Biochemist: The target is protein phosphatase 1 regulatory subunit 7 from Digenea, possibly just one domain of it.

Target sequence: MGNLDNLTNLTILSIQGNRLTKIDGLTSLVNLEQLYLSENGITEIEGLETLSKLQILDLAYNFISQIQNMSNLENLEEFWCNDNKISDWEQLEKLSVLKKLRTLYMERNPIYFLSTDRTKHDSNYRRKILLALPNLQQLDANLTGVGI

Starting antibody Fv, numbered sequentially along each chain: VH: DVQLQESGPSLVKPSQTLSLTCSVTGDSVSRGVWSWIRKFPGNRLEYMGYVNHKGKVFYNPSLKSRISITRDTSKNQYYLDLNSVTTEDTATYYCANLSRGYWGQGTLVTVSA VL: DIVLTQSPATLSVTPGNSVSLSCRASQSVMSILHWYQQKSHESPRLLIKAASSLMSGIPSRFSGSGSGTDFTLSINSVETEDFGMYFCQQGIITNKTFGGGTKLEIK

Predicted starting complex, target first:
């Protein structure tokens, strides 16, 4: 991605559908509040260390299998990670460090289905996520009723 | 195959609201970023704004509070409303998904008294 | 915001010759610069994505290069169907902007 040092005042960055495979070059954008990176080829959550003001992170429609490197995102309110490769329920527990997280999209990851052929949804999907992240106000398109 | 088609009036009077519809087939407006772009006489293209896959919007600051972009996922359509038009808003209007390279055919809207 | 300046404004060429079209950004757009062709009475057609990635179905005589602020679209051996307008577009920030265009016309 290169270096964006001359854009340090940006609060919103949208690089959607651009065949990016790696998140880098964002270190100087310390004022970012919204980052939209959907529909790329991203495999690893990285390069977000300095983005402590980030409120919305959109990584939908990528190839991410691990939730990691997000603990500095202390102001994050929305994390959109639908249509990725999260297959392990323990990945969801890593989001519990994000105390302001209120909206999560996680549908259509492997954990959303009972099997690898994706023919049946896991009927416990919603319940398991809400147990791991009890402060969510929205999971996918559905409100939880918490904090309203 | 994905197709985008603009529809709406071709003539609008000054001070009125220009309203356009983009009908999308072959893809869902619930996925991706769906934009409006216009081309002025003289071949200048201006990005107007978008609605994204979770319903968040962005509007070009040059259009300020005059613009509204909305969507109806049940009809697989999204919309442009531009208030208080003047003759300077005469342009060919396109709906587009820029990241995928999808563009509508464009519709010429003339603003004249 | 980010201004894209295209040059030349008009480029007259005899079919069979090669041309290069320039797009200069007022600040770095990294590699997130796209090239479009628009022929008379048609919608824009995406040729090159992210500075250098040729879109499927686009002839290999088209190529793109550059990063940061300086970008080039090259057409090897121009064909008669290549005449029309060419635009660059930055996608690095939410307020996308387009260049003023280069008209490629027959000499």
């Amino acid at each position: 991605m290169g270096n964006l040092d001359n854009l340090t005042n940006l609060t919103i960055l949208s690089i959607q559908g651009n065949r990016l495979t790696k998140i880098d070059g964002l270190t100087s954008l310390v004022n970012l509040e919204q980052l939209y990176l959907s529909e790329n080829g991203i495999t690893e959550i990285e390069g977000l260390e300095t983005l402590s003001k980030l409120q919305i992170l959109d990584l939908a429609y990528n190839f991410i299998s691990q939730i990691q490197n997000m603990s500095n995102l202390e102001n994050l309110e929305e994390f959109w990670c639908n249509d990725n490769k999260i297959s392990d329920w323990e990945q969801l527990e890593k989001l519990s460090v994000l105390k302001k997280l209120r909206t999560l999209y996680m549908e259509r990851n492997p954990i959303y289905f009972l099997s690898t052929d994706r023919t049946k949804h896991d009927s416990n999907y919603r319940r398991k996520i809400l147990l791991a992240l009890p402060n969510l106000q929205q999971l996918d398109a559905n409100l939880t009723g918490v904090g309203i | 195959d994905v197709q985008l088609q603009e529809s709406g009036p071709s003539l609008v009077k000054p001070s009125q609201t220009l309203s356009l519809t983009c009908s999308v087939t072959g893809d869902s407006v619930s996925r991706g970023v769906w934009s409006w772009i216009r081309k002025f006489p003289g071949n200048r293209l201006e990005y107007m704004g978008y609605v994204n896959h979770k319903g968040k919007v962005f509007y070009n600051p040059s259009l300020k509070s005059r613009i509204s972009i909305t969507r109806d996922t049940s009809k697989n359509q999204y919309y442009l409303d531009l208030n208080s038009v003047t003759t300077e808003d005469t342009a060919t209007y396109y709906c587009a998904n820029l990241s995928r390279g999808y563009w509508g055919q464009g519709t010429l809207v003339t603003v004249s008294a | 915001d980010i201004v894209l300046t295209q040059s030349p404004a008009t480029l007259s060429v005899t079919p069979g010759n090669s041309v290069s079209l320039s797009c200069r950004a007022s600040q770095s757009v990294m590699s997130i610069l796209h090239w479009y062709q628009q022929k008379s009475h048609e919608s824009p057609r995406l040729l090159i994505k992210a500075a250098s990635s040729l879109m499927s179905g686009i002839p290999s005589r088209f190529s793109g290069s550059g990063s940061g602020t300086d970008f080039t679209l090259s057409i090897n051996s121009v064909e008669t169907e290549d005449f029309g307008m060419y635009f660059c577009q930055q996608g690095i920030i939410t307020n996308k902007t387009f260049g003023g265009g280069t008209k490629l016309e027959i000499k």

Structural biologist: Every structure and binding effect here is computed, and only experiments could confirm them.

Biochemist: Consider tryptophan in place of heavy Lys54, which rests against target Trp80 and Tyr105. Does it raise, lower, or preserve binding?

Structural biologist: Lowers it, by prediction, and the variant has no reliable placement on the target. A rigid double ring may fit poorly where a slender chain lies against two aromatics.

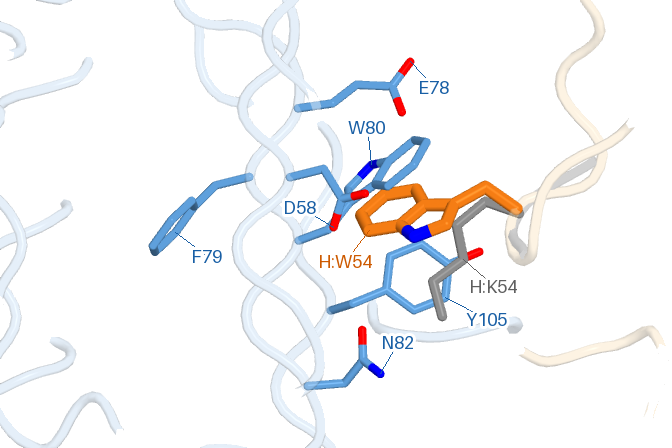
Tryptophan in place of heavy Lys54, overlaid on the earlier pose near target Trp80 and Tyr105, with the old side chain gray, the new orange and target residues blue. In every panel, a dashed line is a polar contact in that particular model; the description keeps to bonds found in a majority of the models.

Biochemist: What verdict would you give phenylalanine in place of light Ile93, which touches target Leu10?

Structural biologist: Favourable; predicted binding rises sharply, and this becomes the reference, the design to beat. The ring reaches target Leu7, Leu10 and Leu13, probably covering more of that greasy patch than isoleucine can. Heavy Tyr50 also gains a hydrogen bond to target Ser14, while heavy His53 and light Ile92 add packing.

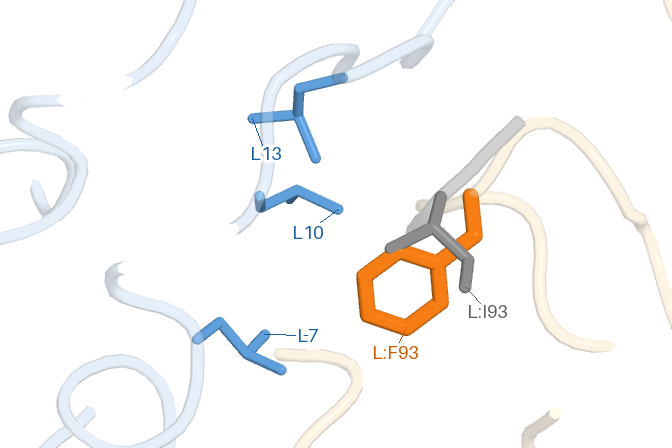
Phenylalanine in place of light Ile93, with target Leu7, Leu10 and Leu13.

Biochemist: Next come glycine in place of heavy Arg31, methionine in place of heavy Lys56 and phenylalanine in place of light Ser28. Arg31 forms a salt bridge with target Glu39 and leans on Tyr61, Lys56 meets target Trp80, and Ser28 grazes target Asn3 and Leu4. Would this hurt the binder's grip?

Structural biologist: Yes, it is predicted to weaken greatly, leaving no dependable pose. Losing the arginine's contacts could matter, but the three edits can't be separated.

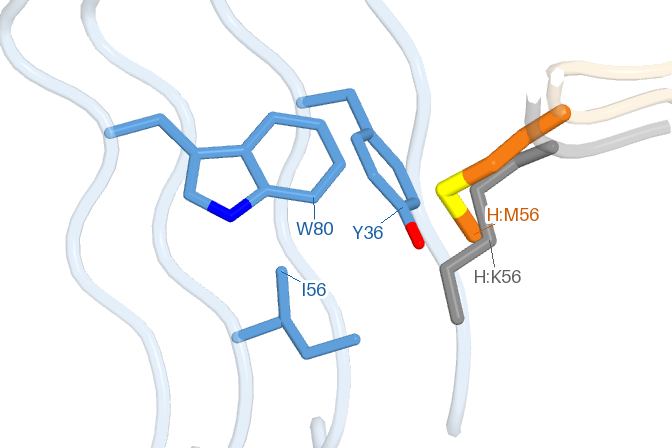
Methionine in place of heavy Lys56, with target Tyr36, Ile56 and Trp80.

Biochemist: Tyrosine in place of light Met30, which lies against target Met1 and Leu4: good idea or bad idea for binding?

Structural biologist: Bad idea; computed binding drops steeply, and the pose becomes uncertain. Flexible methionine may mould to these hydrophobic neighbours in a way that a stiff, polar-tipped ring cannot.

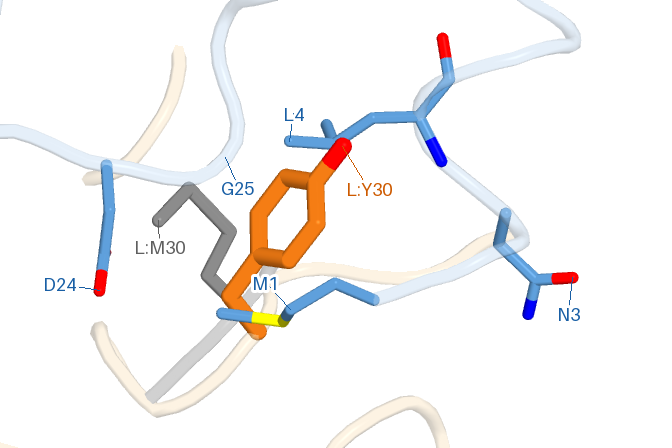
Tyrosine in place of light Met30, overlaid on the earlier pose near target Met1, Asn3 and Leu4.

Biochemist: Suppose the reference's light chain acquires threonine in place of both Met55 and Gly91, and phenylalanine in place of Ile92. Met55 skims target Arg19, and Gly91 skims target Ser14, Ile15 and Asn18. Ile92 contacts target Leu4, Leu13 and Ile15, with a backbone hydrogen bond to Ser14. Which way would binding move?

Structural biologist: Downward, the prediction says. Phe92 keeps target Leu13 and Ile15 but loses Leu4 and the backbone bond. Thr91 adds nothing, Thr55 makes no lasting contact, and heavy Lys54 loses a hydrogen bond to target Asn82. Extra bulk may shift the light CDR3 loop.

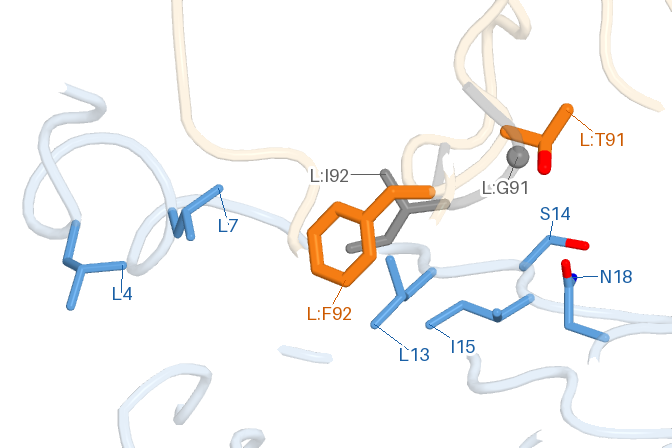
Phenylalanine in place of light Ile92 and threonine in place of light Gly91, with target Leu4, Leu13, Ser14 and Ile15.

Biochemist: Consider phenylalanine in place of heavy Val33, methionine in place of heavy Phe58 and proline in place of light Ile92. Val33 sits against target Gln16, Phe58 has no regular partner, and Ile92 makes the contacts just described. Does binding rise, fall or hold?

Structural biologist: It falls a long way in the prediction, with no trustworthy pose. Proline lacks an amide hydrogen and constrains the backbone, which could disturb the pairing with target Ser14, though the other edits may contribute.

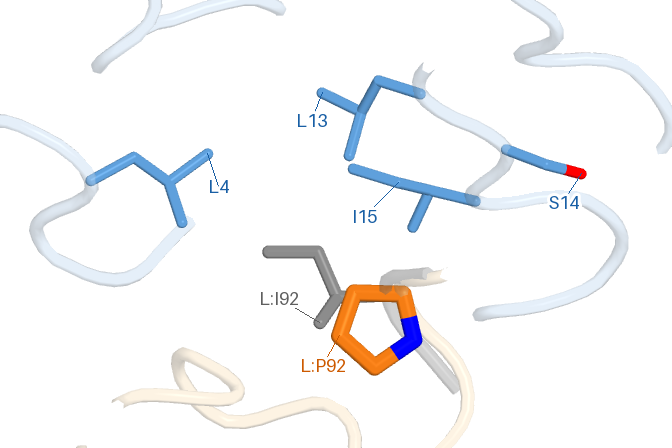
Proline in place of light Ile92, with target Leu4, Leu13, Ser14 and Ile15.

Biochemist: What is your verdict on glycine in place of heavy Ser99, aspartate in place of light Ser53 and isoleucine in place of light Phe93? Ser99 meets target Gly17, Ser53 brushes target Arg19, and Phe93 covers the three leucines.

Structural biologist: Very unfavourable; expected binding goes down, and no clear pose emerges. Undoing the earlier phenylalanine gain is the likeliest cause, although it isn't isolated here.

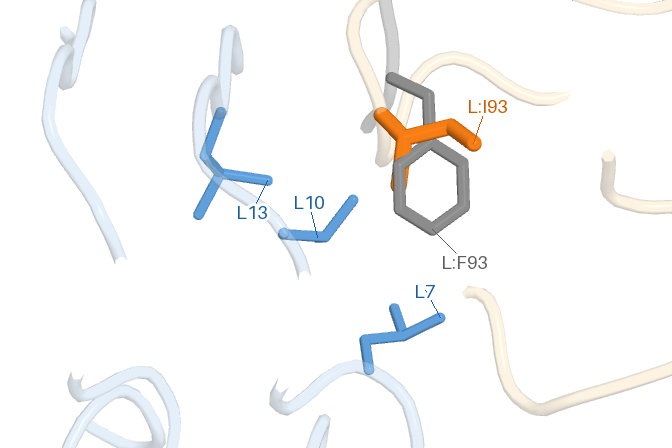
Isoleucine in place of light Phe93, with target Leu7, Leu10 and Leu13.

Biochemist: Take tryptophan in place of heavy Tyr50, proline in place of light Ala50 and valine in place of light Gly91. Tyr50 hydrogen-bonds to target Ser14, while the other two lightly touch target Asn18, Gly91 also Ser14 and Ile15. Would the grip suffer?

Structural biologist: Yes, modelled binding weakens. Trp50 loses the hydrogen bond, and Pro50 and Val91 make only glancing contacts. Light Lys49 gains a backbone bond to target Arg19, but light Ile92 loses target Leu13 and its bond to Ser14. Loosening around that serine plausibly explains the decline.

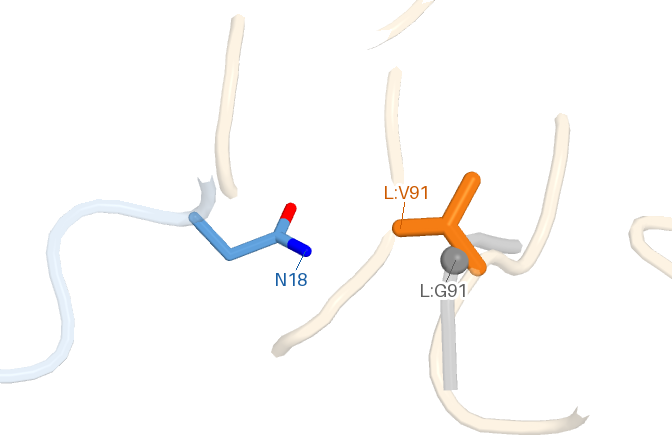
Valine in place of light Gly91, with target Asn18.

Biochemist: Lysine in place of heavy Arg31, the partner of target Glu39 and Tyr61, plus serine in place of the lightly engaged light Gly91: good idea or bad?

Structural biologist: Bad; predicted affinity falls heavily, and the binder has no settled position. Keeping the positive charge isn't enough here. Arginine's flat tip may suit the tyrosine better, or position 91 may lack room for a side chain.

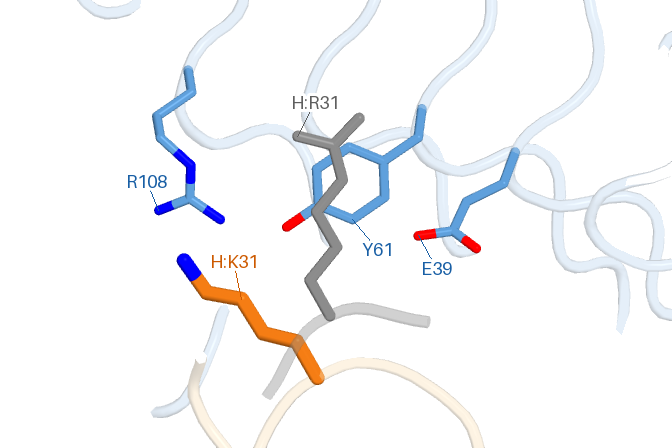
Lysine in place of heavy Arg31, with target Glu39, Tyr61 and Arg108.

Biochemist: Imagine arginine in place of heavy Gly32, glycine in place of heavy Ser99 and isoleucine in place of light Phe93. Gly32 only grazes target Glu39, Ser99 meets target Gly17, and Phe93 spans the leucines. Where would binding go?

Structural biologist: Far downward, most likely, with no credible modelled pose. The edits at 99 and 93 appeared together in an earlier large loss, so this says little about the arginine.

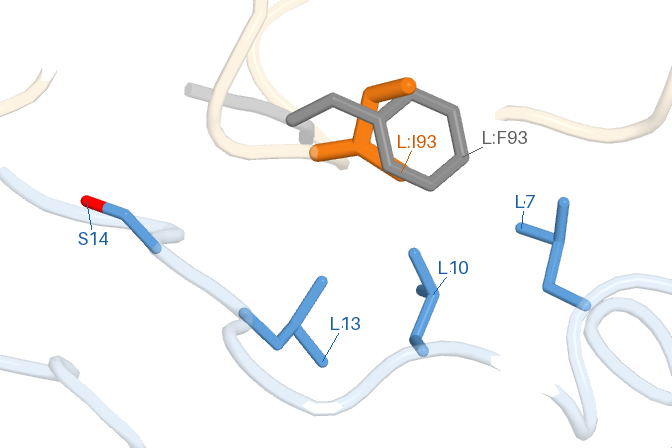
Isoleucine in place of light Phe93, with target Leu7, Leu10, Leu13 and Ser14.

Biochemist: Consider only aspartate in place of light Ser53, at the edge of target Arg19, and isoleucine in place of light Phe93, on the leucines. Do they raise, lower, or preserve binding?

Structural biologist: Lower it greatly, as computed. Asp53 forms no salt bridge, and Ile93 reaches only target Leu10. Heavy Tyr50 and light Ile92 both lose their hydrogen bonds to target Ser14, suggesting that the ring helps seat the surrounding interface.

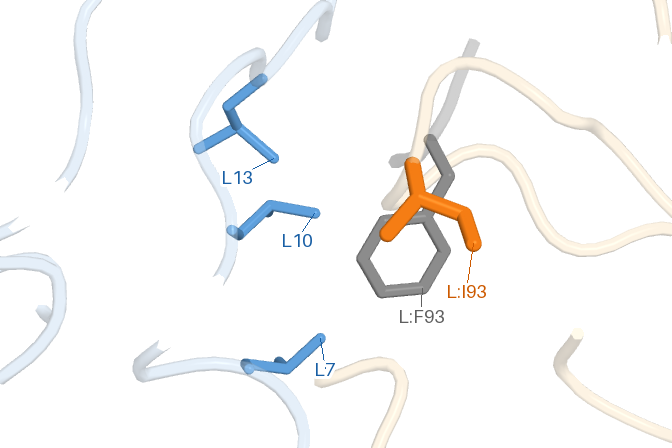
Isoleucine in place of light Phe93, with target Leu7, Leu10 and Leu13.

Biochemist: How would you judge asparagine in place of heavy His53 and serine in place of heavy Lys56? Both rest on target Trp80, and His53 also touches target Ser38 and hydrogen-bonds to Asp58.

Structural biologist: Strongly unfavourable for predicted binding, and the pose is unresolved. Two smaller side chains may leave this face of the target poorly covered.

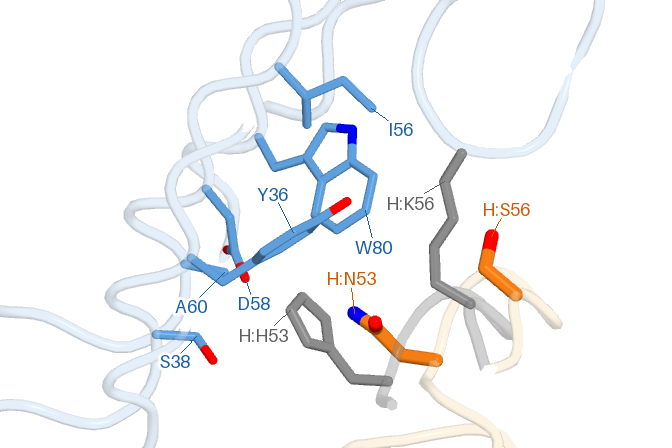
Asparagine in place of heavy His53 and serine in place of heavy Lys56, overlaid on the earlier pose near target Tyr36, Ser38, Asp58 and Trp80.

Biochemist: Would tyrosine in place of heavy His53, with glycine in place of light Phe93, hurt the grip? Again, the histidine meets target Ser38, Asp58 and Trp80, and the phenylalanine meets the leucines.

Structural biologist: Yes, severely, according to the prediction. Tyr53 keeps target Asp58 and Trp80, but Gly93 abandons the leucines and just brushes target Ser14. Heavy Arg31's salt bridge and light Ile92's backbone bond also go. I suspect mainly the missing ring.

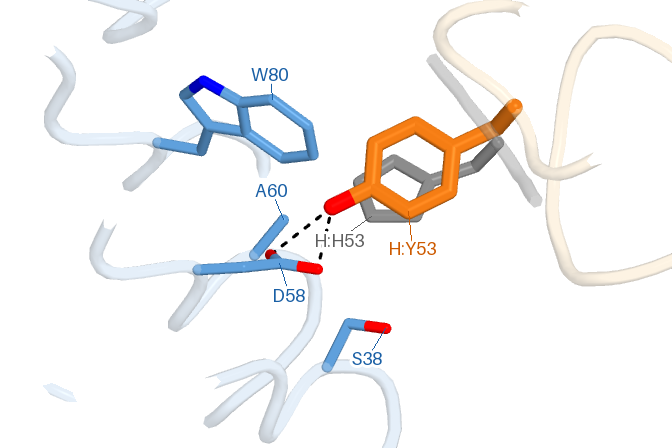
Tyrosine in place of heavy His53, with target Ser38, Asp58, Ala60 and Trp80.

Biochemist: Arginine in place of heavy Gly32, which grazes target Glu39, and valine in place of light Ser28, which grazes target Asn3 and Leu4: good idea or bad?

Structural biologist: Good idea; predicted affinity rises, and both edits enter the reference. Arg32 lightly touches target Glu39 and Tyr61, and Val28 stays peripheral. Heavy Arg31 loses its salt bridge, while light Lys49 no longer crowds the like-charged target Arg19. Better electrostatics is possible, but the contacts don't clearly explain the gain.

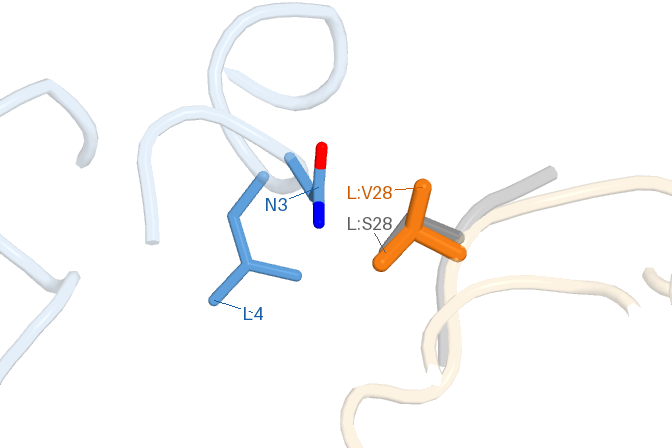
Valine in place of light Ser28, with target Asn3 and Leu4.

Biochemist: Suppose the light chain acquires glutamate in place of Lys49 and valine in place of Thr94. Lys49, a framework residue, hydrogen-bonds to the backbone of target Gly17 and lies against Arg19. Thr94 skims target Ile12 and Ser14. Which direction would binding move?

Structural biologist: Steeply downward in the model, with no convincing pose. Glutamate might seem to suit a nearby arginine, but it cannot donate lysine's hydrogen bond. The valine's share is unknown.

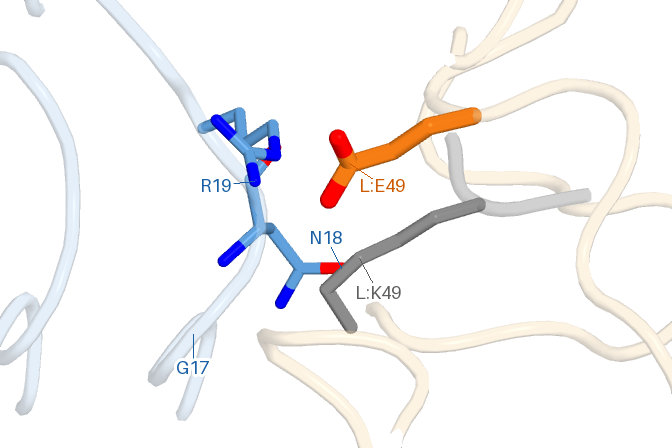
Glutamate in place of light Lys49, with target Gly17, Asn18 and Arg19.

Biochemist: Consider isoleucine in place of heavy Lys54, alanine in place of heavy Val57 and serine in place of light Val28. Lys54 contacts target Trp80 and Tyr105 and hydrogen-bonds to Asn82, Val57 has no consistent partner, and Val28 brushes target Asn3 and Leu4. Does binding rise, fall or hold?

Structural biologist: It is predicted to rise, and the reference takes all three, restoring Ser28. Ile54 keeps both aromatics without the hydrogen bond, while Ala57 and Ser28 contact little or nothing. Heavy His53 moves from target Trp80 to Ala60 and Tyr61, heavy Lys56 also leaves Trp80, and heavy Tyr50 settles against target Gln16. A compact hydrophobe may suit position 54 better than lysine or tryptophan, though it isn't tried alone.

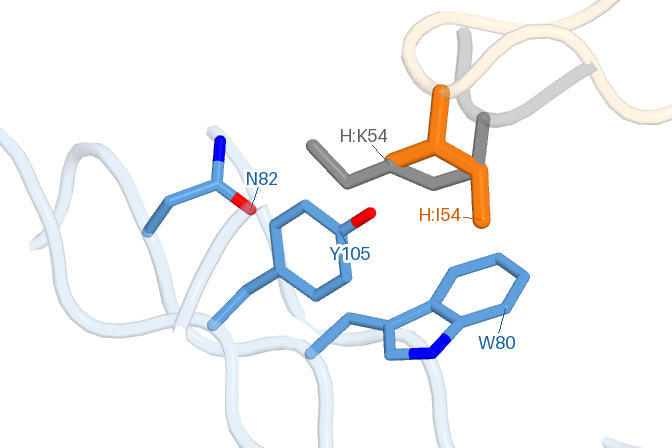
Isoleucine in place of heavy Lys54, with target Trp80, Asn82 and Tyr105.

Biochemist: What verdict would you give leucine in place of heavy Val33, which sits against target Gln16?

Structural biologist: Unfavourable; computed binding declines. Leucine still touches target Gln16, but heavy Tyr50 loses its packing there and light Lys96 its hydrogen bond. The longer side chain probably disturbs a shared site.

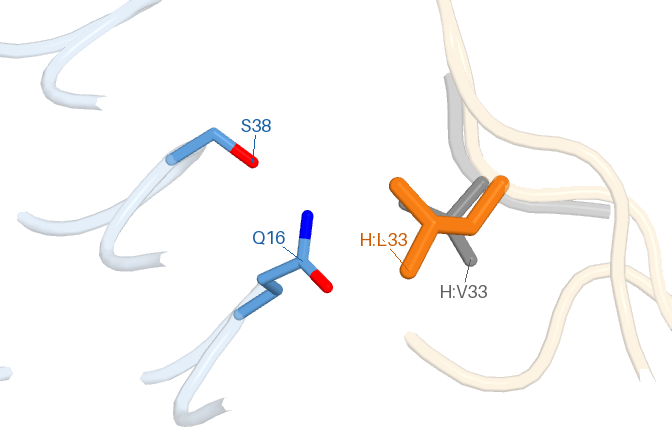
Leucine in place of heavy Val33, with target Gln16 and Ser38.

Biochemist: Which design comes out best overall?

Structural biologist: The current reference, carrying heavy Arg32, Ile54 and Ala57 and light Phe93. Its modelled interface is confident, and its predicted binding is far better than the starting design's.

Final sequence: VH: DVQLQESGPSLVKPSQTLSLTCSVTGDSVSRRVWSWIRKFPGNRLEYMGYVNHIGKAFYNPSLKSRISITRDTSKNQYYLDLNSVTTEDTATYYCANLSRGYWGQGTLVTVSA VL: DIVLTQSPATLSVTPGNSVSLSCRASQSVMSILHWYQQKSHESPRLLIKAASSLMSGIPSRFSGSGSGTDFTLSINSVETEDFGMYFCQQGIFTNKTFGGGTKLEIK

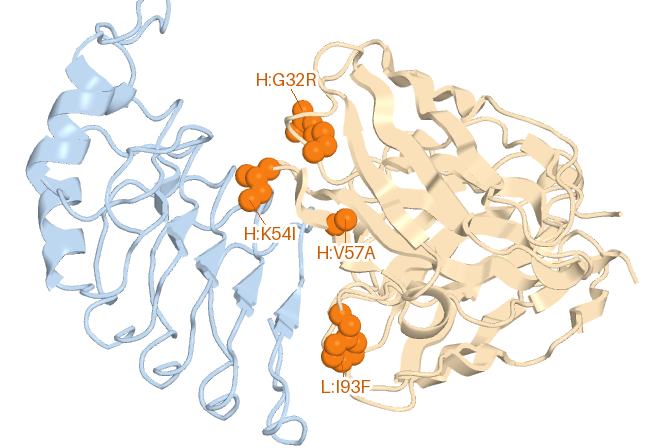
The whole final complex, with the target pale blue, the binder pale orange and side chains that differ from the start as orange spheres.

Biochemist: So what does this target want from a binder?

Structural biologist: The clearest preference in the predictions is phenylalanine at light 93, on the patch around target Leu7 and Leu10. Nearby, they favour flexible methionine at light 30 and isoleucine at light 92, whose backbone pairs with target Ser14.

In the polar centre, they favour hydrogen bonds from heavy Tyr50 and light Lys96 to target Ser14 and Gln16, and from light Lys49 to the backbone of target Gly17, with a small valine at heavy 33. Heavy Arg32 and Arg100 form salt bridges with target Glu39 in the final model, heavy Arg31 rests on target Tyr61, and heavy His53 bonds to target Asp58. Heavy 54 appears to suit a compact hydrophobe against target Trp80 and Tyr105.

The predictions argue against giving up light Phe93, putting tryptophan at heavy 54 or tyrosine at light 30, and enlarging heavy Val33. Replacing light Gly91, light Lys49 or heavy Arg31 also looks risky, though that evidence comes only from combined edits.